# Stepwise editing of a nanobody against a DUF1330 domain-containing protein

The target was a bacterial DUF1330 domain-containing protein.

Target sequence: MKAYWIALYKRIDSQENLKNYGAKVTGIIKSYGGKPLVRGGKFETLEGETYPRTVIWEFPNYEQAMKCHDSKEYQDGWAIARDTTERNLQIVEGFSTE

Starting nanobody (VHH), numbered sequentially along the chain: QVQLQESGGGLVQAGGSLRLSCAVSGSSFNANDMDWYRQAPGKQRELVASLGELGYTHYADSVKGRFTITRDNAKNTVYLQMNSLKPEDTAVYYCHAYYDYSSSGRPGGEYWGQGTQVTVSS

Co-folded model of the target and the binder:
């Protein structure tokens, strides 16, 4: 079953730090089978609080998404933006497609 | 419309070198990511090298130290230098680009080339 890495960014104090983080981790996420579905695309907030940026990665399965997140290389990259960024990050398993 | 065209594949002896090229047309070269993937017969397509914004790179363990991804913005081209080639490197190599959405209306998403065959004989 596919799994989905869903990041809702609440506060971004440094656009430069977030850009550096993204640039560093994109290849890492892809190496765990991540495919980008949404990376800061056009949005409209229809209910609730507005979040300035949404990022969604699709992974081959839940385990690969978790391994990516827990990896040293990913966490070293996240450290670039961690202290200047607030987000909700959730990994969610999808429906079976096969 | 964005188009990616690979070139530089071919037959090479083990231990040899090749440089693959991926020319980008139909839009600016300002892709957020440029990658090389490969697919051997009967296997799933796998990431070989990734070149992100700000020059960050990532390599598959199987090619680390032997392959180098670079780009030339003046030529709208990304390269994969492949050294010390092994029979296991035989595959179709695909160029891949990812573009974020643009406020100017440029379509986002990913784009794939048609692939170029690399064959490494022992």

All structures and binding effects reported here were predicted by computation, and none were measured.

## Step 1. D35H/Y101F

In the starting binder, Asp35 (CDR1) formed a salt bridge with target Lys30, and Tyr101 (CDR3) rested against target Gly41. With D35H/Y101F, recognition of the target was predicted to deteriorate sharply. The variant could not be placed reliably on the target. Losing the negative charge beside Lys30 probably mattered more than losing the tyrosine hydroxyl, although the edits were not separated.

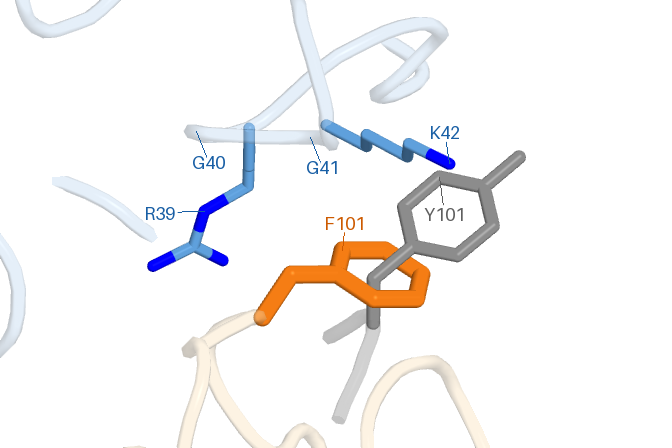
Y101F near target Arg39, Gly40, Gly41 and Lys42, with the old side chain in gray, the new one in orange and target residues in blue. Throughout, dashed lines are the polar contacts of just the one model drawn; the discussion ignores those that don't recur across predictions.

## Step 2. D33T/E53N

Binder Asp33 (CDR1) made salt bridges to target Lys30 and Arg39, while Glu53 (CDR2) only grazed target Lys19 and Ala23. D33T/E53N seemed, in the prediction, to hurt binding badly. No dependable binding geometry emerged. Both edits removed a carboxylate facing basic target residues, and the closer contacts of Asp33 made it the likelier source of the loss.

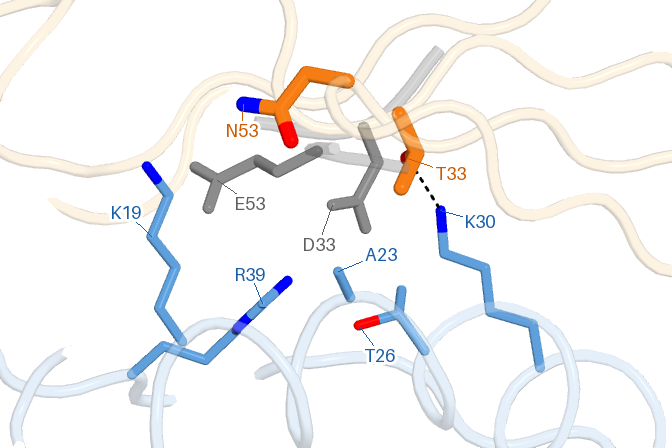
D33T and E53N with target Lys19, Ala23, Thr26, Lys30 and Arg39.

## Step 3. D33E/D35W

This step replaced both binder aspartates that paired with target Lys30. When introduced together, D33E/D35W impaired predicted binding. The arrangement of the complex was uncertain. Glutamate preserved the charge at position 33 but lengthened the side chain, and tryptophan put a bulky neutral ring at position 35, so either could have disturbed the pairing.

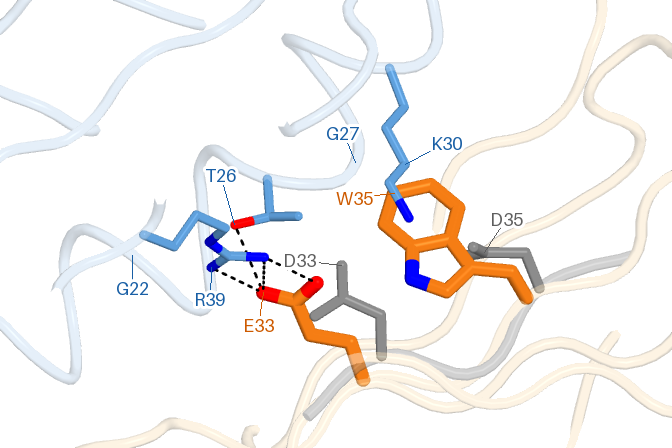
D33E and D35W with target Gly22, Thr26, Gly27, Lys30 and Arg39.

## Step 4. S50K

Binder Ser50 (CDR2) lightly touched Gly27 on the target helix. With S50K, recognition was expected to deteriorate greatly. The variant had no well-defined position on the target. A long, positive side chain this close to target Lys30 may have repelled it or competed for the binder's own aspartates.

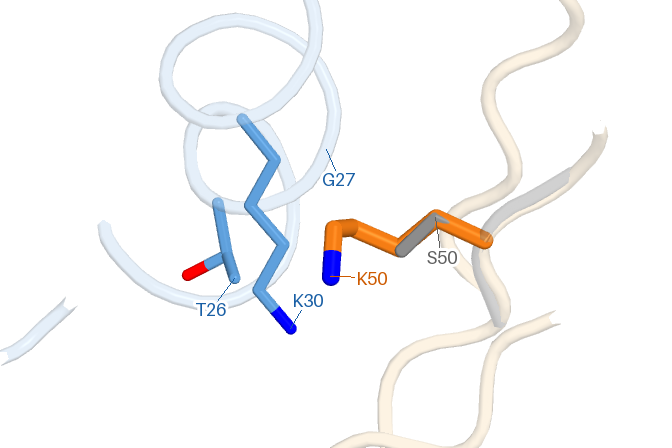
S50K laid onto the earlier design's pose, beside target Thr26, Gly27 and Lys30.

## Step 5. D33W/Y101W

Tryptophan replaced both binder Asp33, the partner of target Lys30 and Arg39, and Tyr101, which lay against target Gly41. D33W/Y101W appeared to hurt modelled binding severely. No trustworthy complex was obtained. An indole ring offers surface for packing but cannot form salt bridges, which plausibly explained the loss, though the effect of Trp101 remained unresolved.

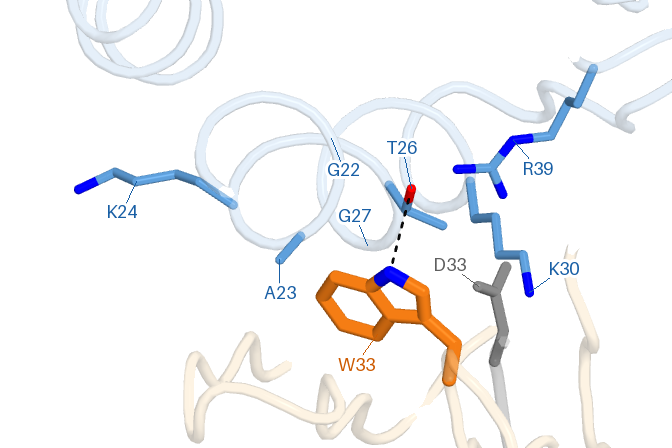
D33W with target Gly22, Ala23, Lys24, Thr26, Gly27, Lys30 and Arg39.

## Step 6. D33Y/Y101I

Binder Asp33, bridging target Lys30 and Arg39, became tyrosine, and Tyr101, next to target Gly41, became isoleucine. In this binder, D33Y/Y101I strongly impaired predicted binding. The placement was again unreliable. A phenolic hydroxyl can hydrogen-bond but was probably a poor substitute for a full negative charge, and the branched Ile101 may also have contributed.

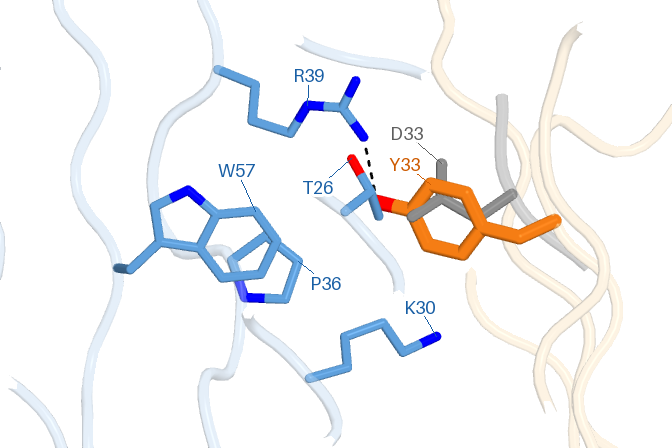
D33Y with target Thr26, Lys30, Pro36, Arg39 and Trp57.

## Step 7. S50E/L54A

In CDR2, binder Ser50 brushed target Gly27, and Leu54 lay against target Lys19, Asn20 and Ala23. With S50E/L54A, computed recognition deteriorated markedly. The binding geometry was unresolved. Alanine may have been too short to cover the helix as leucine had, or Glu50 may have placed excess charge near the binder's aspartates.

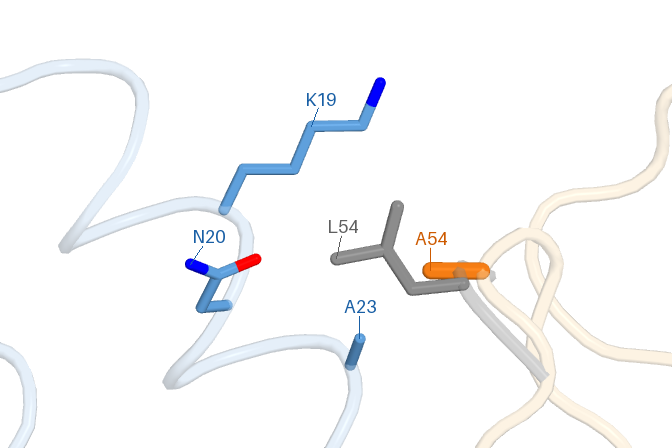
L54A laid onto the earlier design's pose, beside target Lys19, Asn20 and Ala23.

## Step 8. D35Y

Here binder Asp35, which packed against target Lys30 and paired with its charge, was replaced alone. D35Y seemed to hurt predicted binding greatly. The variant found no convincing orientation. This edit showed that changing position 35 was enough to disrupt the modelled complex, probably through lost charge, added bulk or both. The starting design remained the current lead.

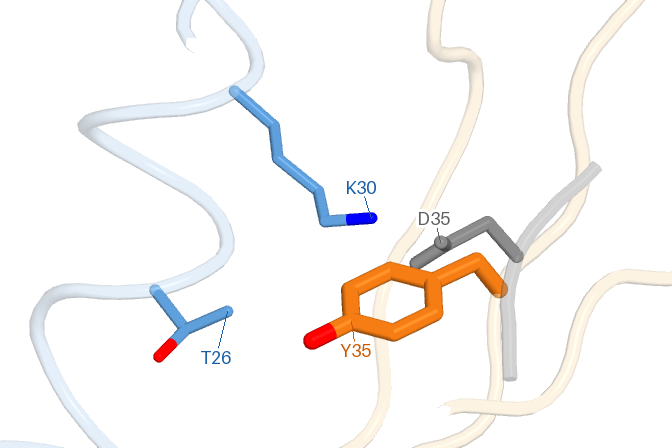
D35Y beside target Thr26 and Lys30.

## Step 9. Y56V

Binder Tyr56 (CDR2) leaned on target Ala23 and Lys24. When introduced into the binder, Y56V improved predicted binding, and the variant became the current lead. Val56 kept the contact with Ala23 but no longer reached Lys24. A compact hydrophobic side chain may have sat more comfortably against the alanine methyl group, although the contacts alone did not explain the gain.

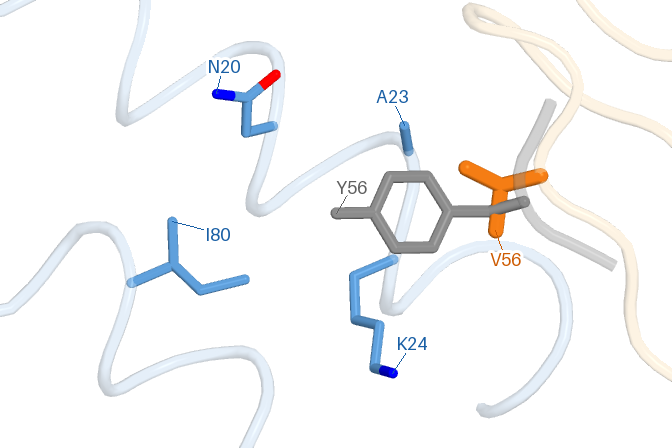
Y56V with target Asn20, Ala23, Lys24 and Ile80.

## Step 10. V56L/H96E

In the current lead, Val56 touched target Ala23, and His96 (CDR3) made marginal contact with target Lys30. With V56L/H96E, recognition was predicted to deteriorate, and the pair was not kept. Leu56 still met Ala23, while Glu96 only skimmed Lys30 and formed no salt bridge. The nearly unchanged contacts left the decline unexplained, but an added acid near the lysine did not guarantee an ion pair.

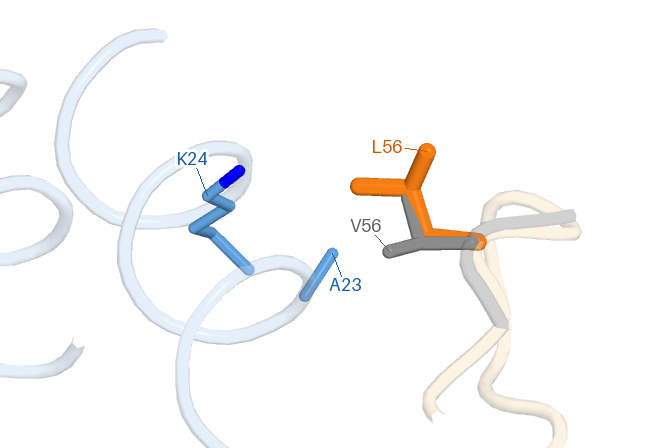
V56L beside target Ala23 and Lys24.

## Step 11. D33G/Y98L

Binder Asp33 paired with target Lys30 and Arg39, and Tyr98 (CDR3) lay against Pro36 and Arg39 on the target strand. D33G/Y98L appeared to hurt computed binding substantially. No reliable complex formed in the model. Glycine removed the charged side chain altogether, the likeliest cause, though the share due to Leu98 was unknown.

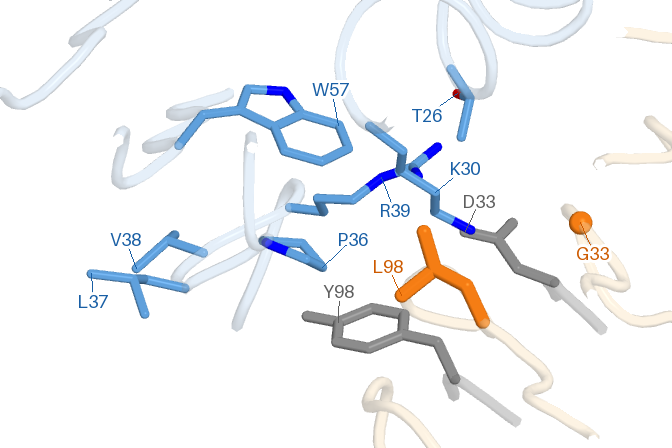
Y98L and D33G with target Thr26, Lys30, Pro36, Leu37, Val38, Arg39 and Trp57.

## Step 12. D33E

Binder Asp33, the partner of target Lys30 and Arg39, was lengthened by one methylene group. Introduced alone, D33E impaired predicted binding and was not carried forward.

Glu33 kept the salt bridges and also packed against and hydrogen-bonded to target Thr26, but the binder shifted. Binder Ser50 and His58 engaged target Lys30, and Glu53 paired with target Lys19. Meanwhile, binder Leu47, Val56 and His58 lost their packing against target Ser31, Ala23 and Ile28, respectively. The longer side chain apparently preserved the ion pairs at the expense of the fit along the helix.

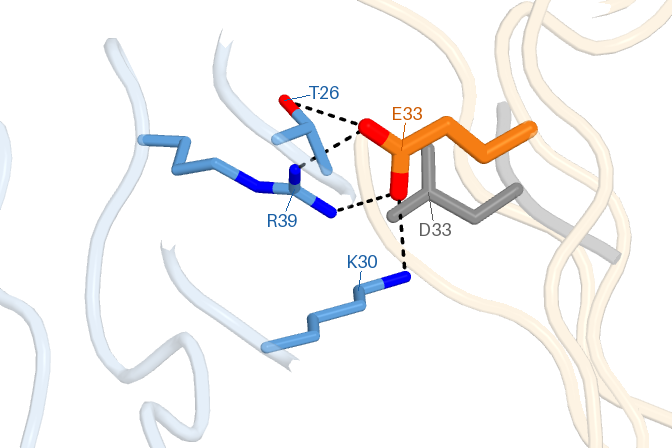
D33E with target Thr26, Lys30 and Arg39.

## Step 13. S50H/Y98F

Binder Ser50 only grazed target Gly27 and Lys30, while Tyr98 rested on target Pro36 and Arg39. With S50H/Y98F, recognition was predicted to improve greatly, and this variant became the current lead.

His50 packed against target Thr26 and Gly27, Phe98 retained the tyrosine's contacts, and binder Glu53 settled against target Ala23. Glycine leaves a helix surface open, and a flat, largely neutral imidazole may have filled that space without the charge of the lysine or glutamate tried earlier. The contacts pointed to His50, but neither edit was tested alone.

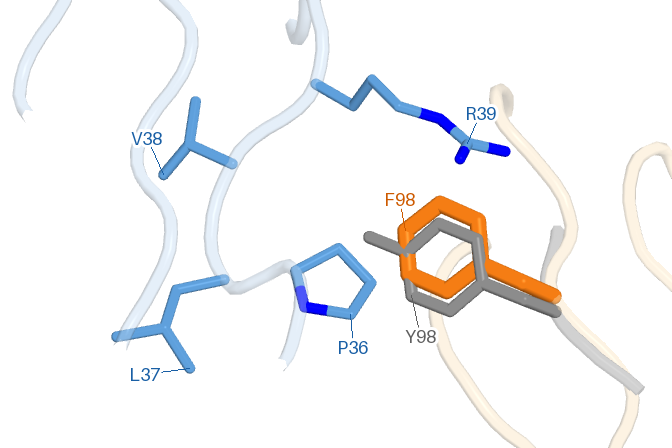
Y98F with target Pro36, Leu37, Val38 and Arg39.

## Step 14. F98N/Y101R

In CDR3, binder Phe98 lay against target Pro36 and Arg39, and Tyr101 now only brushed target Gly40. F98N/Y101R seemed to help predicted binding, and both edits entered the current lead.

Asn98 kept the Pro36 contact and exchanged packing against Arg39 for a hydrogen bond to target Lys30. Arg101 packed against Lys42 in a target loop, despite their like charges. The extra polar partner for Lys30 or the new packing may have outweighed that repulsion, but the contributions could not be separated.

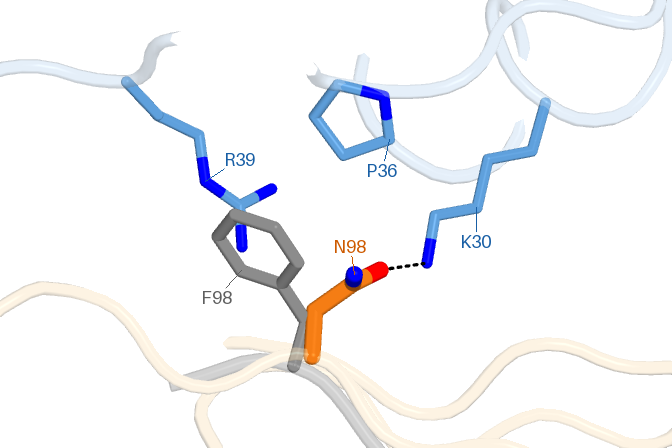
F98N with target Lys30, Pro36 and Arg39.

## Step 15. H58Y/N98W

Binder His58 (CDR2) covered target Gly27 and Ile28, and Asn98 hydrogen-bonded to target Lys30 while touching Pro36. When introduced into the current lead, H58Y/N98W impaired modelled binding and was set aside.

Tyr58 added packing and a hydrogen bond with target Ser31, and Trp98 lay against target Lys35 and Pro36. However, the hydrogen bond to Lys30 disappeared, as did the packing of binder Asp35 against Lys30 and of Arg101 against target Lys42. The larger rings may have gained peripheral contact while loosening the fit around Lys30.

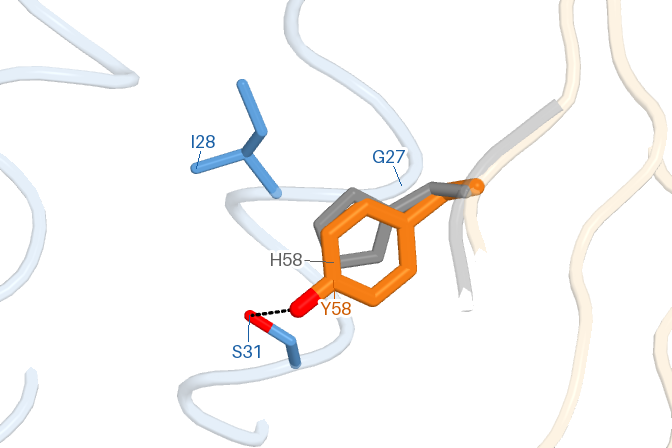
H58Y beside target Gly27, Ile28 and Ser31.

## Step 16. D33G/V56F

In the current lead, Asp33 packed against target Lys30 and formed salt bridges with it and Arg39, while Val56 touched target Ala23. With D33G/V56F, recognition was expected to deteriorate sharply.

Gly33 made no lasting contact. Phe56 reached target Ala23 and Lys24, and binder His58 packed against and hydrogen-bonded to target Ser31, but binder Glu53 and Leu54 lost their packing against Ala23 and Lys19, respectively. The missing salt bridges probably dominated, although returning to a ring at position 56 may have added to the cost.

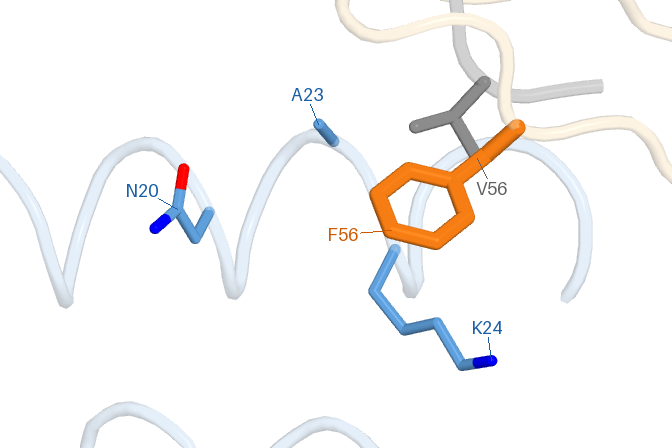
V56F beside target Asn20, Ala23 and Lys24.

## Step 17. D35E/N98I

Binder Asp35 and Asn98 both engaged target Lys30, through a salt bridge and a hydrogen bond, respectively. D35E/N98I appeared to hurt predicted binding severely.

Glu35 kept its salt bridge and binder His50 gained contact with Lys30, but Ile98 touched only target Pro36. Binder Asp33 also lost its salt bridge to Lys30, and framework Leu47 left target Ser31. The longer acid may have drawn the lysine away from Asp33, while isoleucine offered it no hydrogen bond.

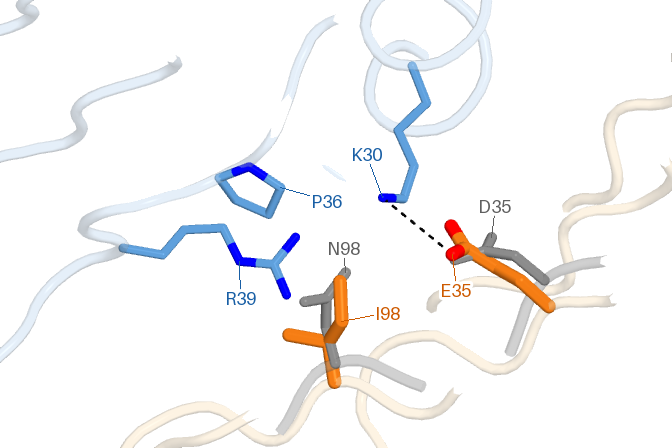
N98I and D35E with target Lys30, Pro36 and Arg39.

## Step 18. D33Q/H58E

Binder Asp33 paired with target Lys30 and Arg39, and His58 lay over target Gly27 and Ile28. In the current lead, D33Q/H58E greatly impaired computed binding. The variant could not be positioned with any certainty. Glutamine lacked the charge needed for salt bridges, and Glu58 brought a carboxylate to a nonpolar patch, so both edits plausibly contributed.

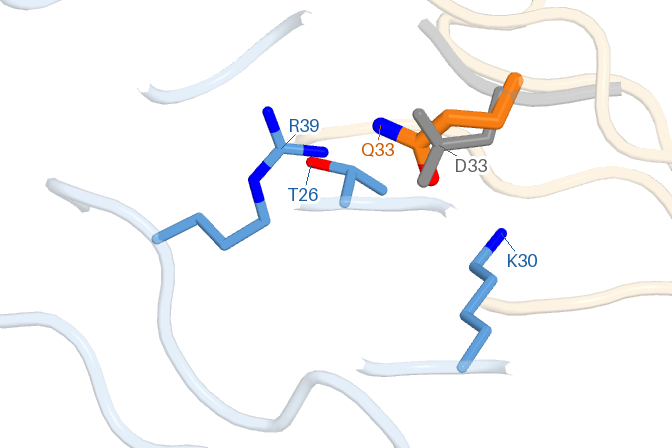
D33Q with target Thr26, Lys30 and Arg39.

## Final design and preferences of the target

The best design was that of step 14, which differed from the start by S50H/Y56V/Y98N/Y101R. It was predicted to bind far better than the starting nanobody, and its interface was modelled with confidence.

Final sequence: QVQLQESGGGLVQAGGSLRLSCAVSGSSFNANDMDWYRQAPGKQRELVAHLGELGVTHYADSVKGRFTITRDNAKNTVYLQMNSLKPEDTAVYYCHANYDRSSSGRPGGEYWGQGTQVTVSS

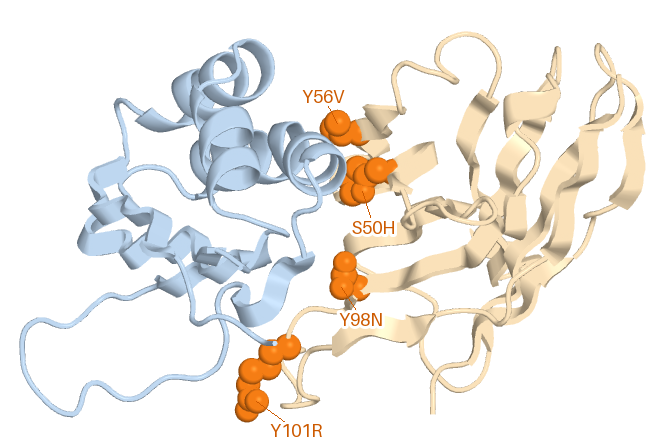
The whole final complex, with the target in pale blue, the binder in pale orange and the side chains that differ from the start as orange spheres.

The predictions favored short acidic side chains at binder positions 33 and 35, both pairing with target Lys30 and Asp33 also with Arg39. Every variant that changed either aspartate fared worse, even with glutamate. Asn98 gave Lys30 a further polar partner while touching target Pro36. Binder Asp100 and Glu110 formed salt bridges with target Arg39 and Lys35, although neither was varied.

Along the target helix, the favored design offered close, largely uncharged packing: His50 over Thr26 and Gly27, Leu54 against Lys19, Asn20 and Ala23, a compact Val56 at Ala23, His58 over Gly27 and Ile28, and framework Leu47 against Lys30 and Ser31. Binder Arg101 was accommodated beside target Lys42, but its individual value was not established.

The predictions argued most directly against lengthening Asp33, placing a bulky neutral ring at position 35, putting lysine at position 50 and keeping tyrosine at position 56. Paired edits also cautioned against neutral residues at position 33 and against trading the polar network around target Lys30 for extra contact elsewhere.